Side-chain changes in a nanobody modelled against a ribbon-helix-helix protein

The target was a ribbon-helix-helix domain-containing protein from Rhodospirillales. The site on it was largely helical, with hydrophobic and aromatic side chains lying among charged ones and short loops at its margins.

Target sequence: MTSLVSRNIYVNGRRTSMRLELEVWAALEEIGAREGMTTSTLCTFINKHPRRGSFTSVIRTFALLYYRELVTILEQNQRRDHAVAENLINRALTAIK

Starting nanobody sequence: QVQLQESGGGLVQAGGSLRLSCAASRSSNKIIAFNWYRQPPGMQRELVATIFNRGFIMYADSVKGRFTISRDRARNTVYLQMNSLKPEDTGVYYCNADEADPKSDDIEEYWGQGTQVTVSS

Co-folded model of the target and the binder:
Amino acid sequence: MTSLVSRNIYVNGRRTSMRLELEVWAALEEIGAREGMTTSTLCTFINKHPRRGSFTSVIRTFALLYYRELVTILEQNQRRDHAVAENLINRALTAIK
Amino acid sequence: QVQLQESGGGLVQAGGSLRLSCAASRSSNKIIAFNWYRQPPGMQRELVATIFNRGFIMYADSVKGRFTISRDRARNTVYLQMNSLKPEDTGVYYCNADEADPKSDDIEEYWGQGTQVTVSS
Repeated sequence: MTSLVSRNIYVNGRRTSMRLELEVWAALEEIGAREGMTTSTLCTFINKHPRRGSFTSVIRTFALLYYRELVTILEQNQRRDHAVAENLINRALTAIK
Repeated sequence: QVQLQESGGGLVQAGGSLRLSCAASRSSNKIIAFNWYRQPPGMQRELVATIFNRGFIMYADSVKGRFTISRDRARNTVYLQMNSLKPEDTGVYYCNADEADPKSDDIEEYWGQGTQVTVSS
């Protein structure tokens, strides 16, 4: 994978340095905006849950699971556009590069 | 300030089911999540389940597949459906809510008084 980006955030009021892919940082910021909280607040909340493995591993998993659940909600509402679904693999492969 | 009141606890045999309710005194646009915690006898309180304001759900590994958290927005009530109960699920269950500001790193927590769940073998 691409390079990791190091950023400082606050977790439970303590300054913490983390290295995450830029895409993961962007996902955390987007999730925070959707949920009405800062990235630091979101990380603080994720830290409340029991975890296996490193904190950064839990964060990456959380981001993936969040969007998977969002897709499930959208599919239950039957709003999925077939044209968008057809292009998803191509879009994801392009973003990796 | 949000007041939380749990109900639905009781005594049940192993393998049974209970549904806990948590009534919130009001809605708030700053509430980001509701949580269920439990405190087993002689142990520390542990997080069981979370439902975010927009519907994302997380569970502790020990309850996945057996417990379901849900929310009725019209009644300002959060539920915990507990199936396939085991003696180790015994404890005081607490409802908890988190308030956050999109421009602040501060979290305000509100706690209910707790409801006892006892699972006999």

Residues are numbered sequentially along each chain, not by an antibody scheme. The effect of each change was inferred from a predicted interface, so structures and outcomes alike were computed rather than measured. In the starting model, the binder's CDR2 lay against target E35, M37, F45 and the helix from F62 to E69, while CDR1 touched target M37 and F45 and CDR3 reached target G36 to K48. Each step altered the current lead, the best design up to that point, and was compared with it.

The first step combined F to W at position 52, in CDR2, with P to R at position 102, in CDR3. The pair ranked worse and was dropped. Binder F52 had rested against target E35, M37, F45 and F62, and P102 against target G36, but the variant could not be placed reliably. Tryptophan may have been too bulky for so enclosed a position, although this step could not separate the two changes.

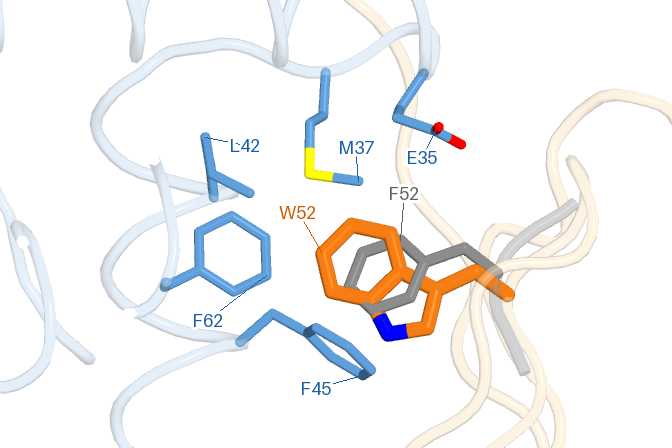
F to W at binder position 52 beside target E35, M37, L42, F45 and F62, with the old side chain gray, the new one orange and target residues blue. Dashes in these pictures mark polar contacts in a single prediction; the text goes by what most predictions agree on, which may be fewer bonds.

Changing D to H at position 98, in CDR3, had no clear predicted effect, and the lead stood. Aspartate had touched target F45 and formed a salt bridge with target K48. Histidine kept the first contact and replaced the second with a hydrogen bond, suggesting that a negative charge was not essential here.

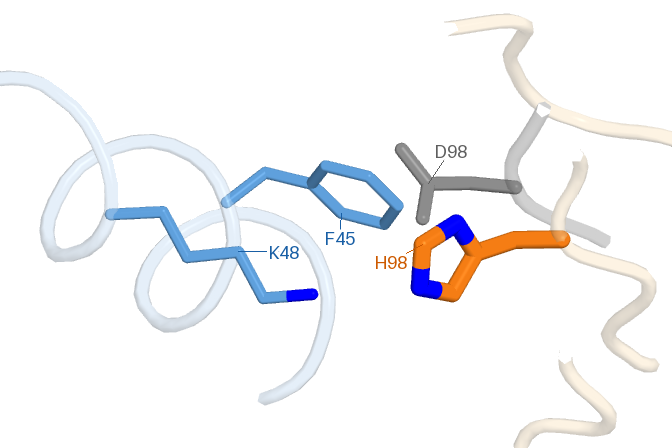
D to H at binder position 98, with target F45 and K48.

D to E at position 105, also in CDR3, was predicted to be tolerated but was not adopted. The aspartate had hydrogen-bonded to target T38, whereas the longer glutamate only grazed target Y10, T38, S40 and T41. Elsewhere, binder N96 gained a hydrogen bond to target K48 as other contacts with K48 and H49 lapsed, so gains and losses may have offset each other.

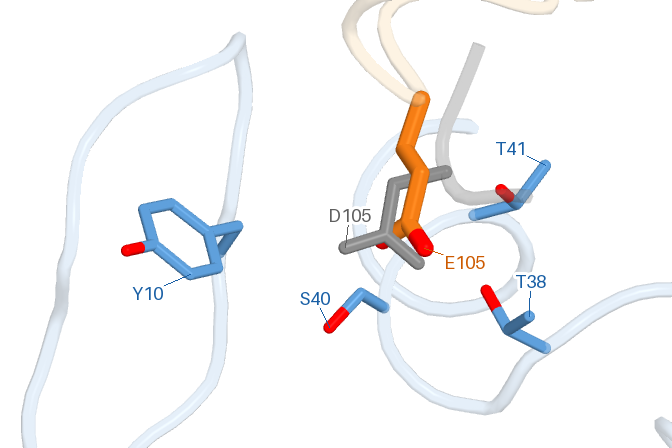
D to E at binder position 105, with target Y10, T38, S40 and T41.

The next step, S to T at position 104 in CDR3, gave a predicted gain and became the current lead. Serine had made a backbone hydrogen bond to target T41, yet threonine merely brushed target Y10. The binder shifted, its Y37 replacing T50 as the hydrogen-bond partner of target H49 and its F56 exchanging target F62 for L70. The added branch may have influenced the loop's shape, but the local contacts did not explain the gain.

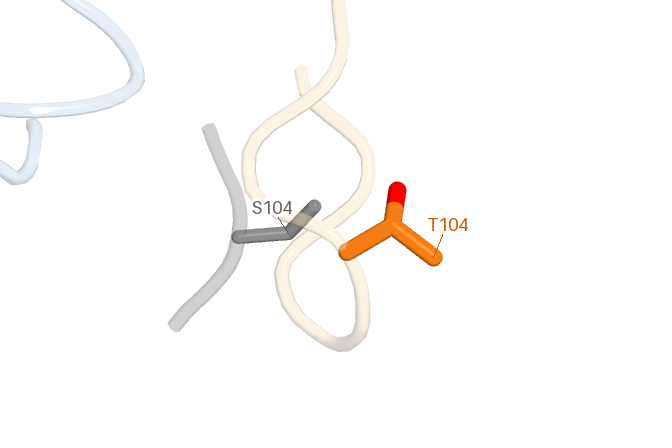
S to T at binder position 104, with the old binder laid onto the new pose and no target residue near enough to draw.

I to V at position 32, in CDR1, ranked better and was carried forward. Isoleucine had touched only target M37, while valine reached both M37 and F45. The pose moved again, restoring binder L47 against target K48 and the bond from binder T50 to target H49. Being one carbon shorter, valine perhaps let the loop settle more closely on this hydrophobic patch.

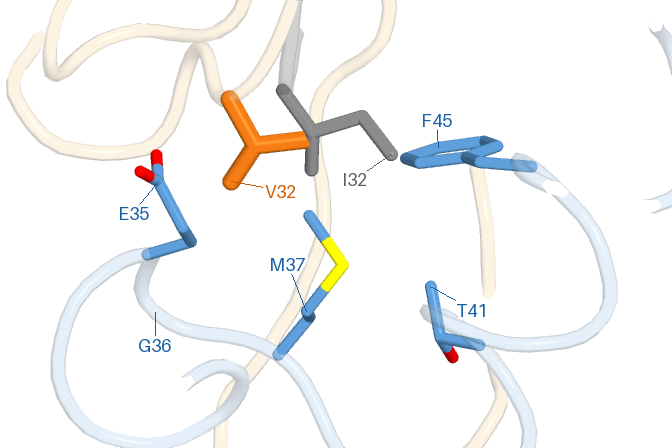
I to V at binder position 32, with target E35, G36, M37, T41 and F45.

F to L at position 56, in CDR2, brought a large predicted loss and was discarded. The phenylalanine ring had lain across target F62, L65, Y66 and E69. Leucine sat further along that helix, against Y66, E69, L70 and I73, and the displaced binder lost its contacts from V32 to target F45, L47 to target K48 and T50 to target H49. Hydrophobicity alone seemed insufficient, with a broad, flat ring better suited to this partly aromatic surface.

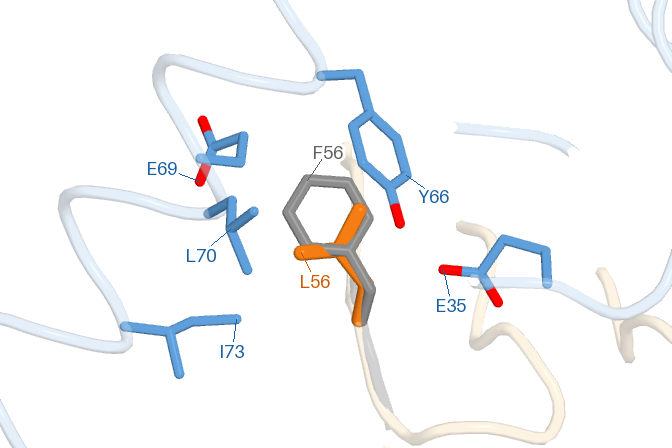
F to L at binder position 56, with the old binder laid onto the new pose beside target E35, Y66, E69, L70 and I73.

P to R at position 102, now made alone, left the ranking about the same and was not retained. Proline had touched target G36, and arginine extended this to target A33 and M37 without evident benefit. Its tolerance here pointed to tryptophan as the likelier cause of the loss in the first step, although the lead had changed in between.

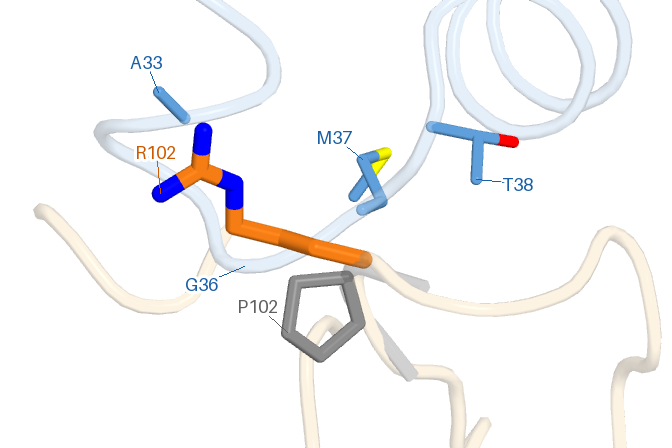
P to R at binder position 102, with target A33, G36, M37 and T38.

For N to K at position 53, in CDR2, the predicted effect was positive, and the variant became the current lead. Both residues hydrogen-bonded to target E35 through the backbone, and the neighbouring binder R54 gained a contact with target R34. A positive charge near that glutamate may have helped, but no new salt bridge appeared to support this reading.

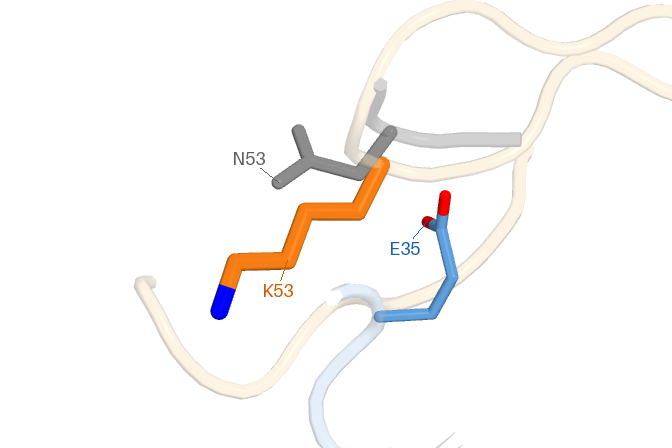
N to K at binder position 53, with target E35.

T to Y at position 50, in CDR2, was then paired with P to S at position 102. The variant ranked far worse and was set aside. Threonine's hydrogen bond to target H49 gave way to tyrosine lying against target F45, and serine kept no stable contact where proline had met target G36. The binder shifted, and its V32 came away from target G36 and F45. Crowding by the large ring or loosening of CDR3 without proline could each have contributed.

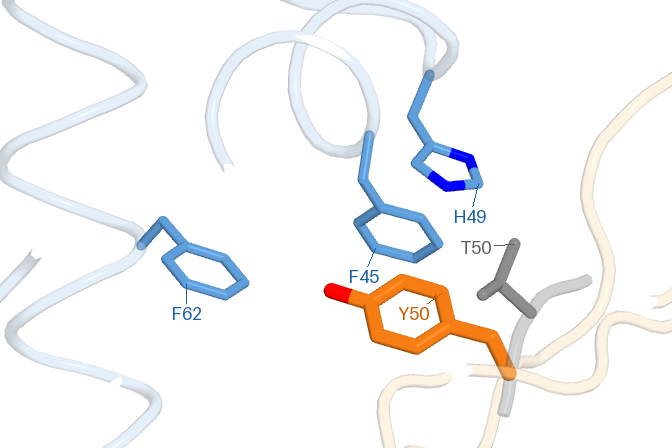
T to Y at binder position 50, with target F45, H49 and F62.

V to H at position 32 was predicted to be severely damaging, so valine stayed. In the current lead it nestled against target G36, M37 and F45, whereas the histidine variant had no dependable pose. A larger, polar ring was probably a poor match for this close, mostly nonpolar contact.

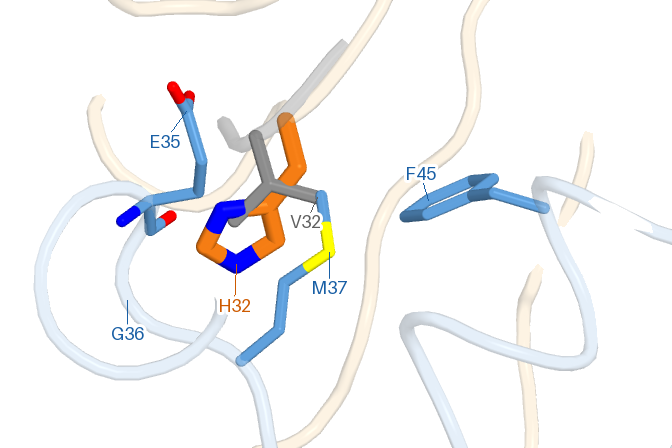
V to H at binder position 32, with target E35, G36, M37 and F45.

Combining F to N at position 56 with I to V at position 107, in CDR3, produced a large predicted loss, and neither was kept. Binder F56 had covered the target helix from F62 to E69, and I107 had touched target T41, T44 and F45; the variant's placement was uncertain. Both changes removed nonpolar surface. The earlier leucine result made loss of the ring a plausible cause, but the effect of V107 remained unknown.

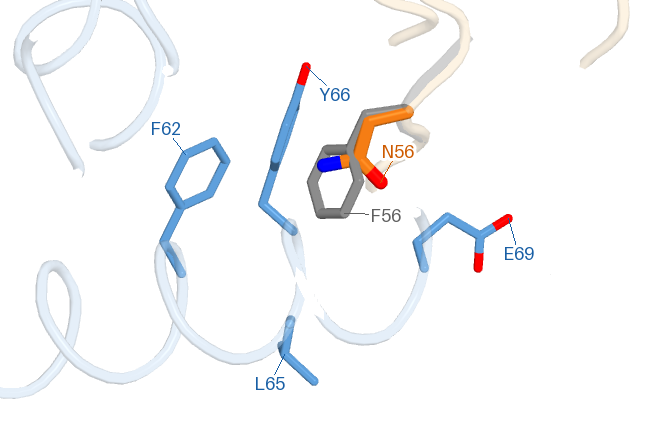
F to N at binder position 56, with the variant laid onto the earlier design's pose beside target F62, L65, Y66 and E69.

With V to K at position 32, the design ranked worse and the lead was unchanged. Lysine still touched target G36 and M37 and added a hydrogen bond to the G36 backbone, but it lost valine's contact with target F45. The new bond apparently did not compensate for placing a long, charged side chain at a hydrophobic patch.

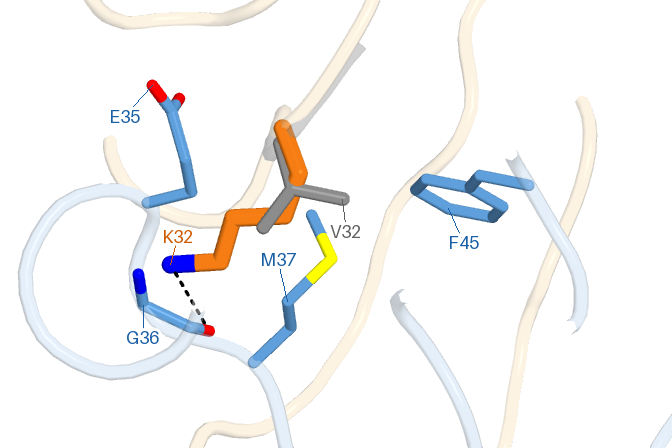
V to K at binder position 32, with target E35, G36, M37 and F45.

Another step joined V to L at position 32 with F to L at position 56. Its predicted effect was strongly negative, and it was rejected. Valine had met target G36, M37 and F45, and phenylalanine target F62, L65, Y66 and E69, but the variant yielded no trustworthy arrangement. Since L56 alone had already caused a large loss, little could be concluded about L32.

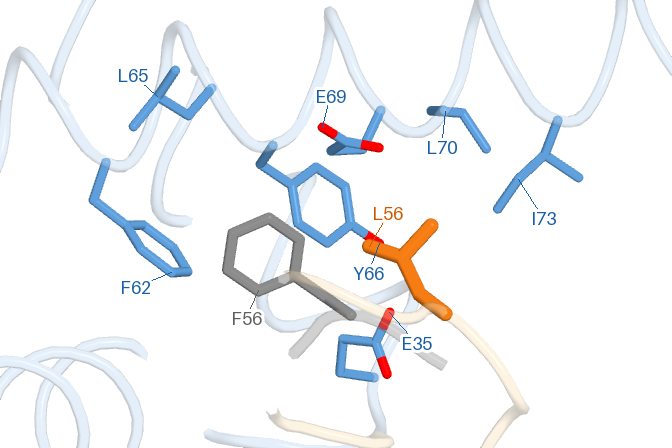
F to L at binder position 56, with target E35, F62, L65, Y66, E69, L70 and I73.

A to L at position 33, in CDR1, together with D to N at position 98, was predicted to be advantageous, and both entered the current lead. Alanine had no stable target contact by this stage, whereas leucine reached target F45. Asparagine stayed against F45 but gave up the salt bridge to target K48. Binder F52 meanwhile left F45 and gained target E35, L42 and F62. Fuller hydrophobic packing was a plausible explanation, though neither change was tested alone.

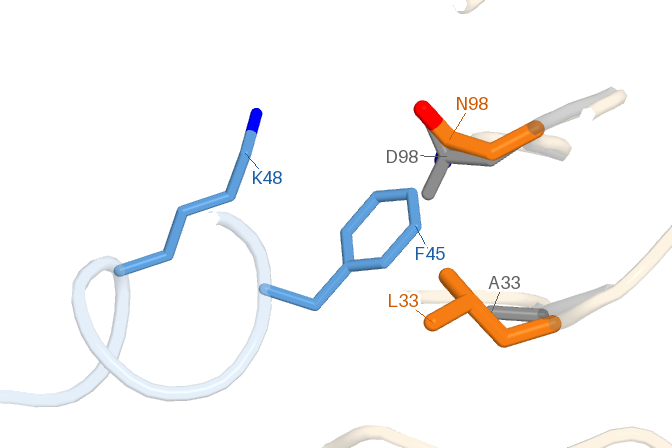
A to L at binder position 33 and D to N at position 98, with target F45 and K48.

F to Y at position 52 made no appreciable difference to the ranking, and phenylalanine was retained. Tyrosine preserved the contacts with target E35, M37 and F62 but not L42, and binder R54 lost its hydrogen bond to the backbone of target R34. The position seemed to accept a six-membered aromatic ring with or without a hydroxyl.

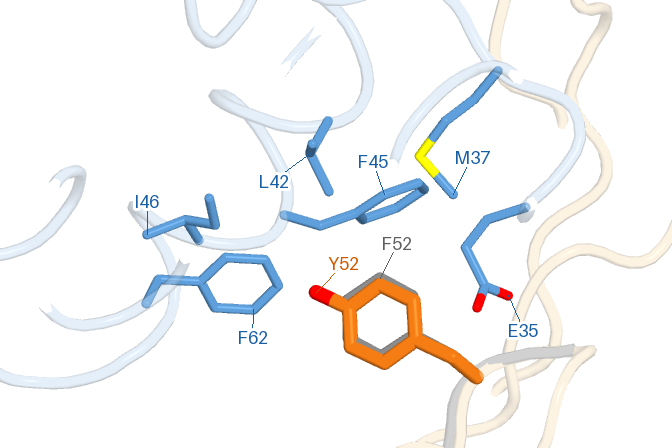
F to Y at binder position 52, with target E35, M37, L42, F45, I46 and F62.

D to N at position 101, in CDR3, was predicted to be neutral and was not taken up. Both residues only skimmed target G36, M37 and T38, so the charge probably mattered little at this edge. The bond from binder R54 to target R34 again disappeared without evident cost.

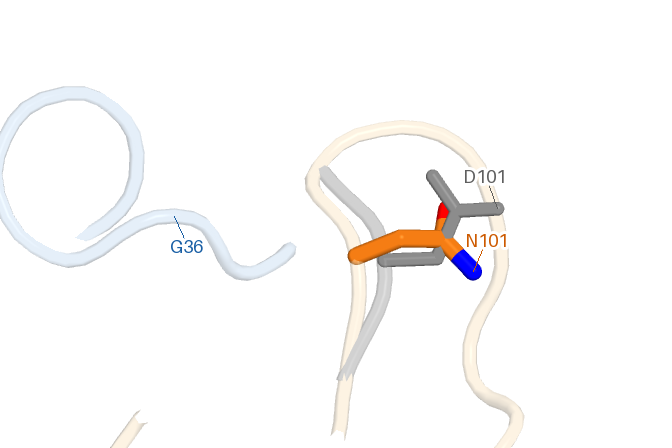
D to N at binder position 101, with target G36.

The best design overall carried five changes: I to V at position 32, A to L at 33, N to K at 53, D to N at 98 and S to T at 104. It ranked far better than the starting nanobody, and its interface was predicted with confidence.

Final nanobody sequence: QVQLQESGGGLVQAGGSLRLSCAASRSSNKIVLFNWYRQPPGMQRELVATIFKRGFIMYADSVKGRFTISRDRARNTVYLQMNSLKPEDTGVYYCNANEADPKTDDIEEYWGQGTQVTVSS

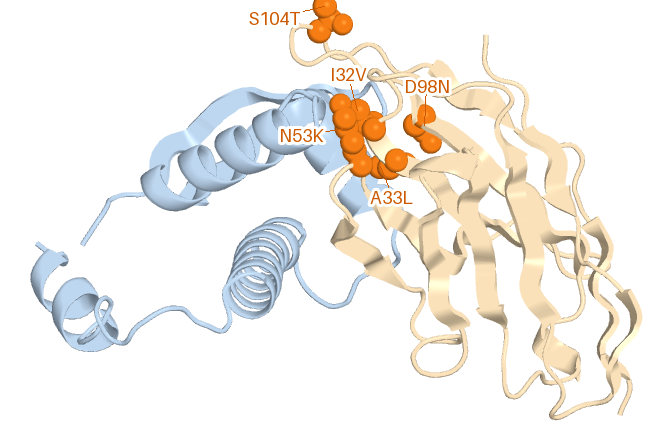
The whole final complex, with the target pale blue, the binder pale orange and side chains that differ from the start shown as orange spheres.

Taken together, the predictions favored a binder that covered two hydrophobic areas of the target. Against target F62, L65 and Y66, they favored phenylalanine at binder position 56, with phenylalanine or tyrosine at 52 linking target F62 to M37. Around target M37 and F45, they favored compact, nonpolar valine at 32, supported in the final model by I107 and by L33, which arrived with neutral N98. Lysine at 53 and threonine at 104 were also preferred, for less evident reasons, while positions 101, 102 and 105 each tolerated a substitution and the salt bridge to target K48 appeared dispensable. The predictions argued against losing the ring at 56 and against histidine or lysine at 32. Less certainly, because these were tried only alongside other changes, they also argued against tryptophan at 52 and against replacing the small threonine at 50, which bonded to target H49, with tyrosine.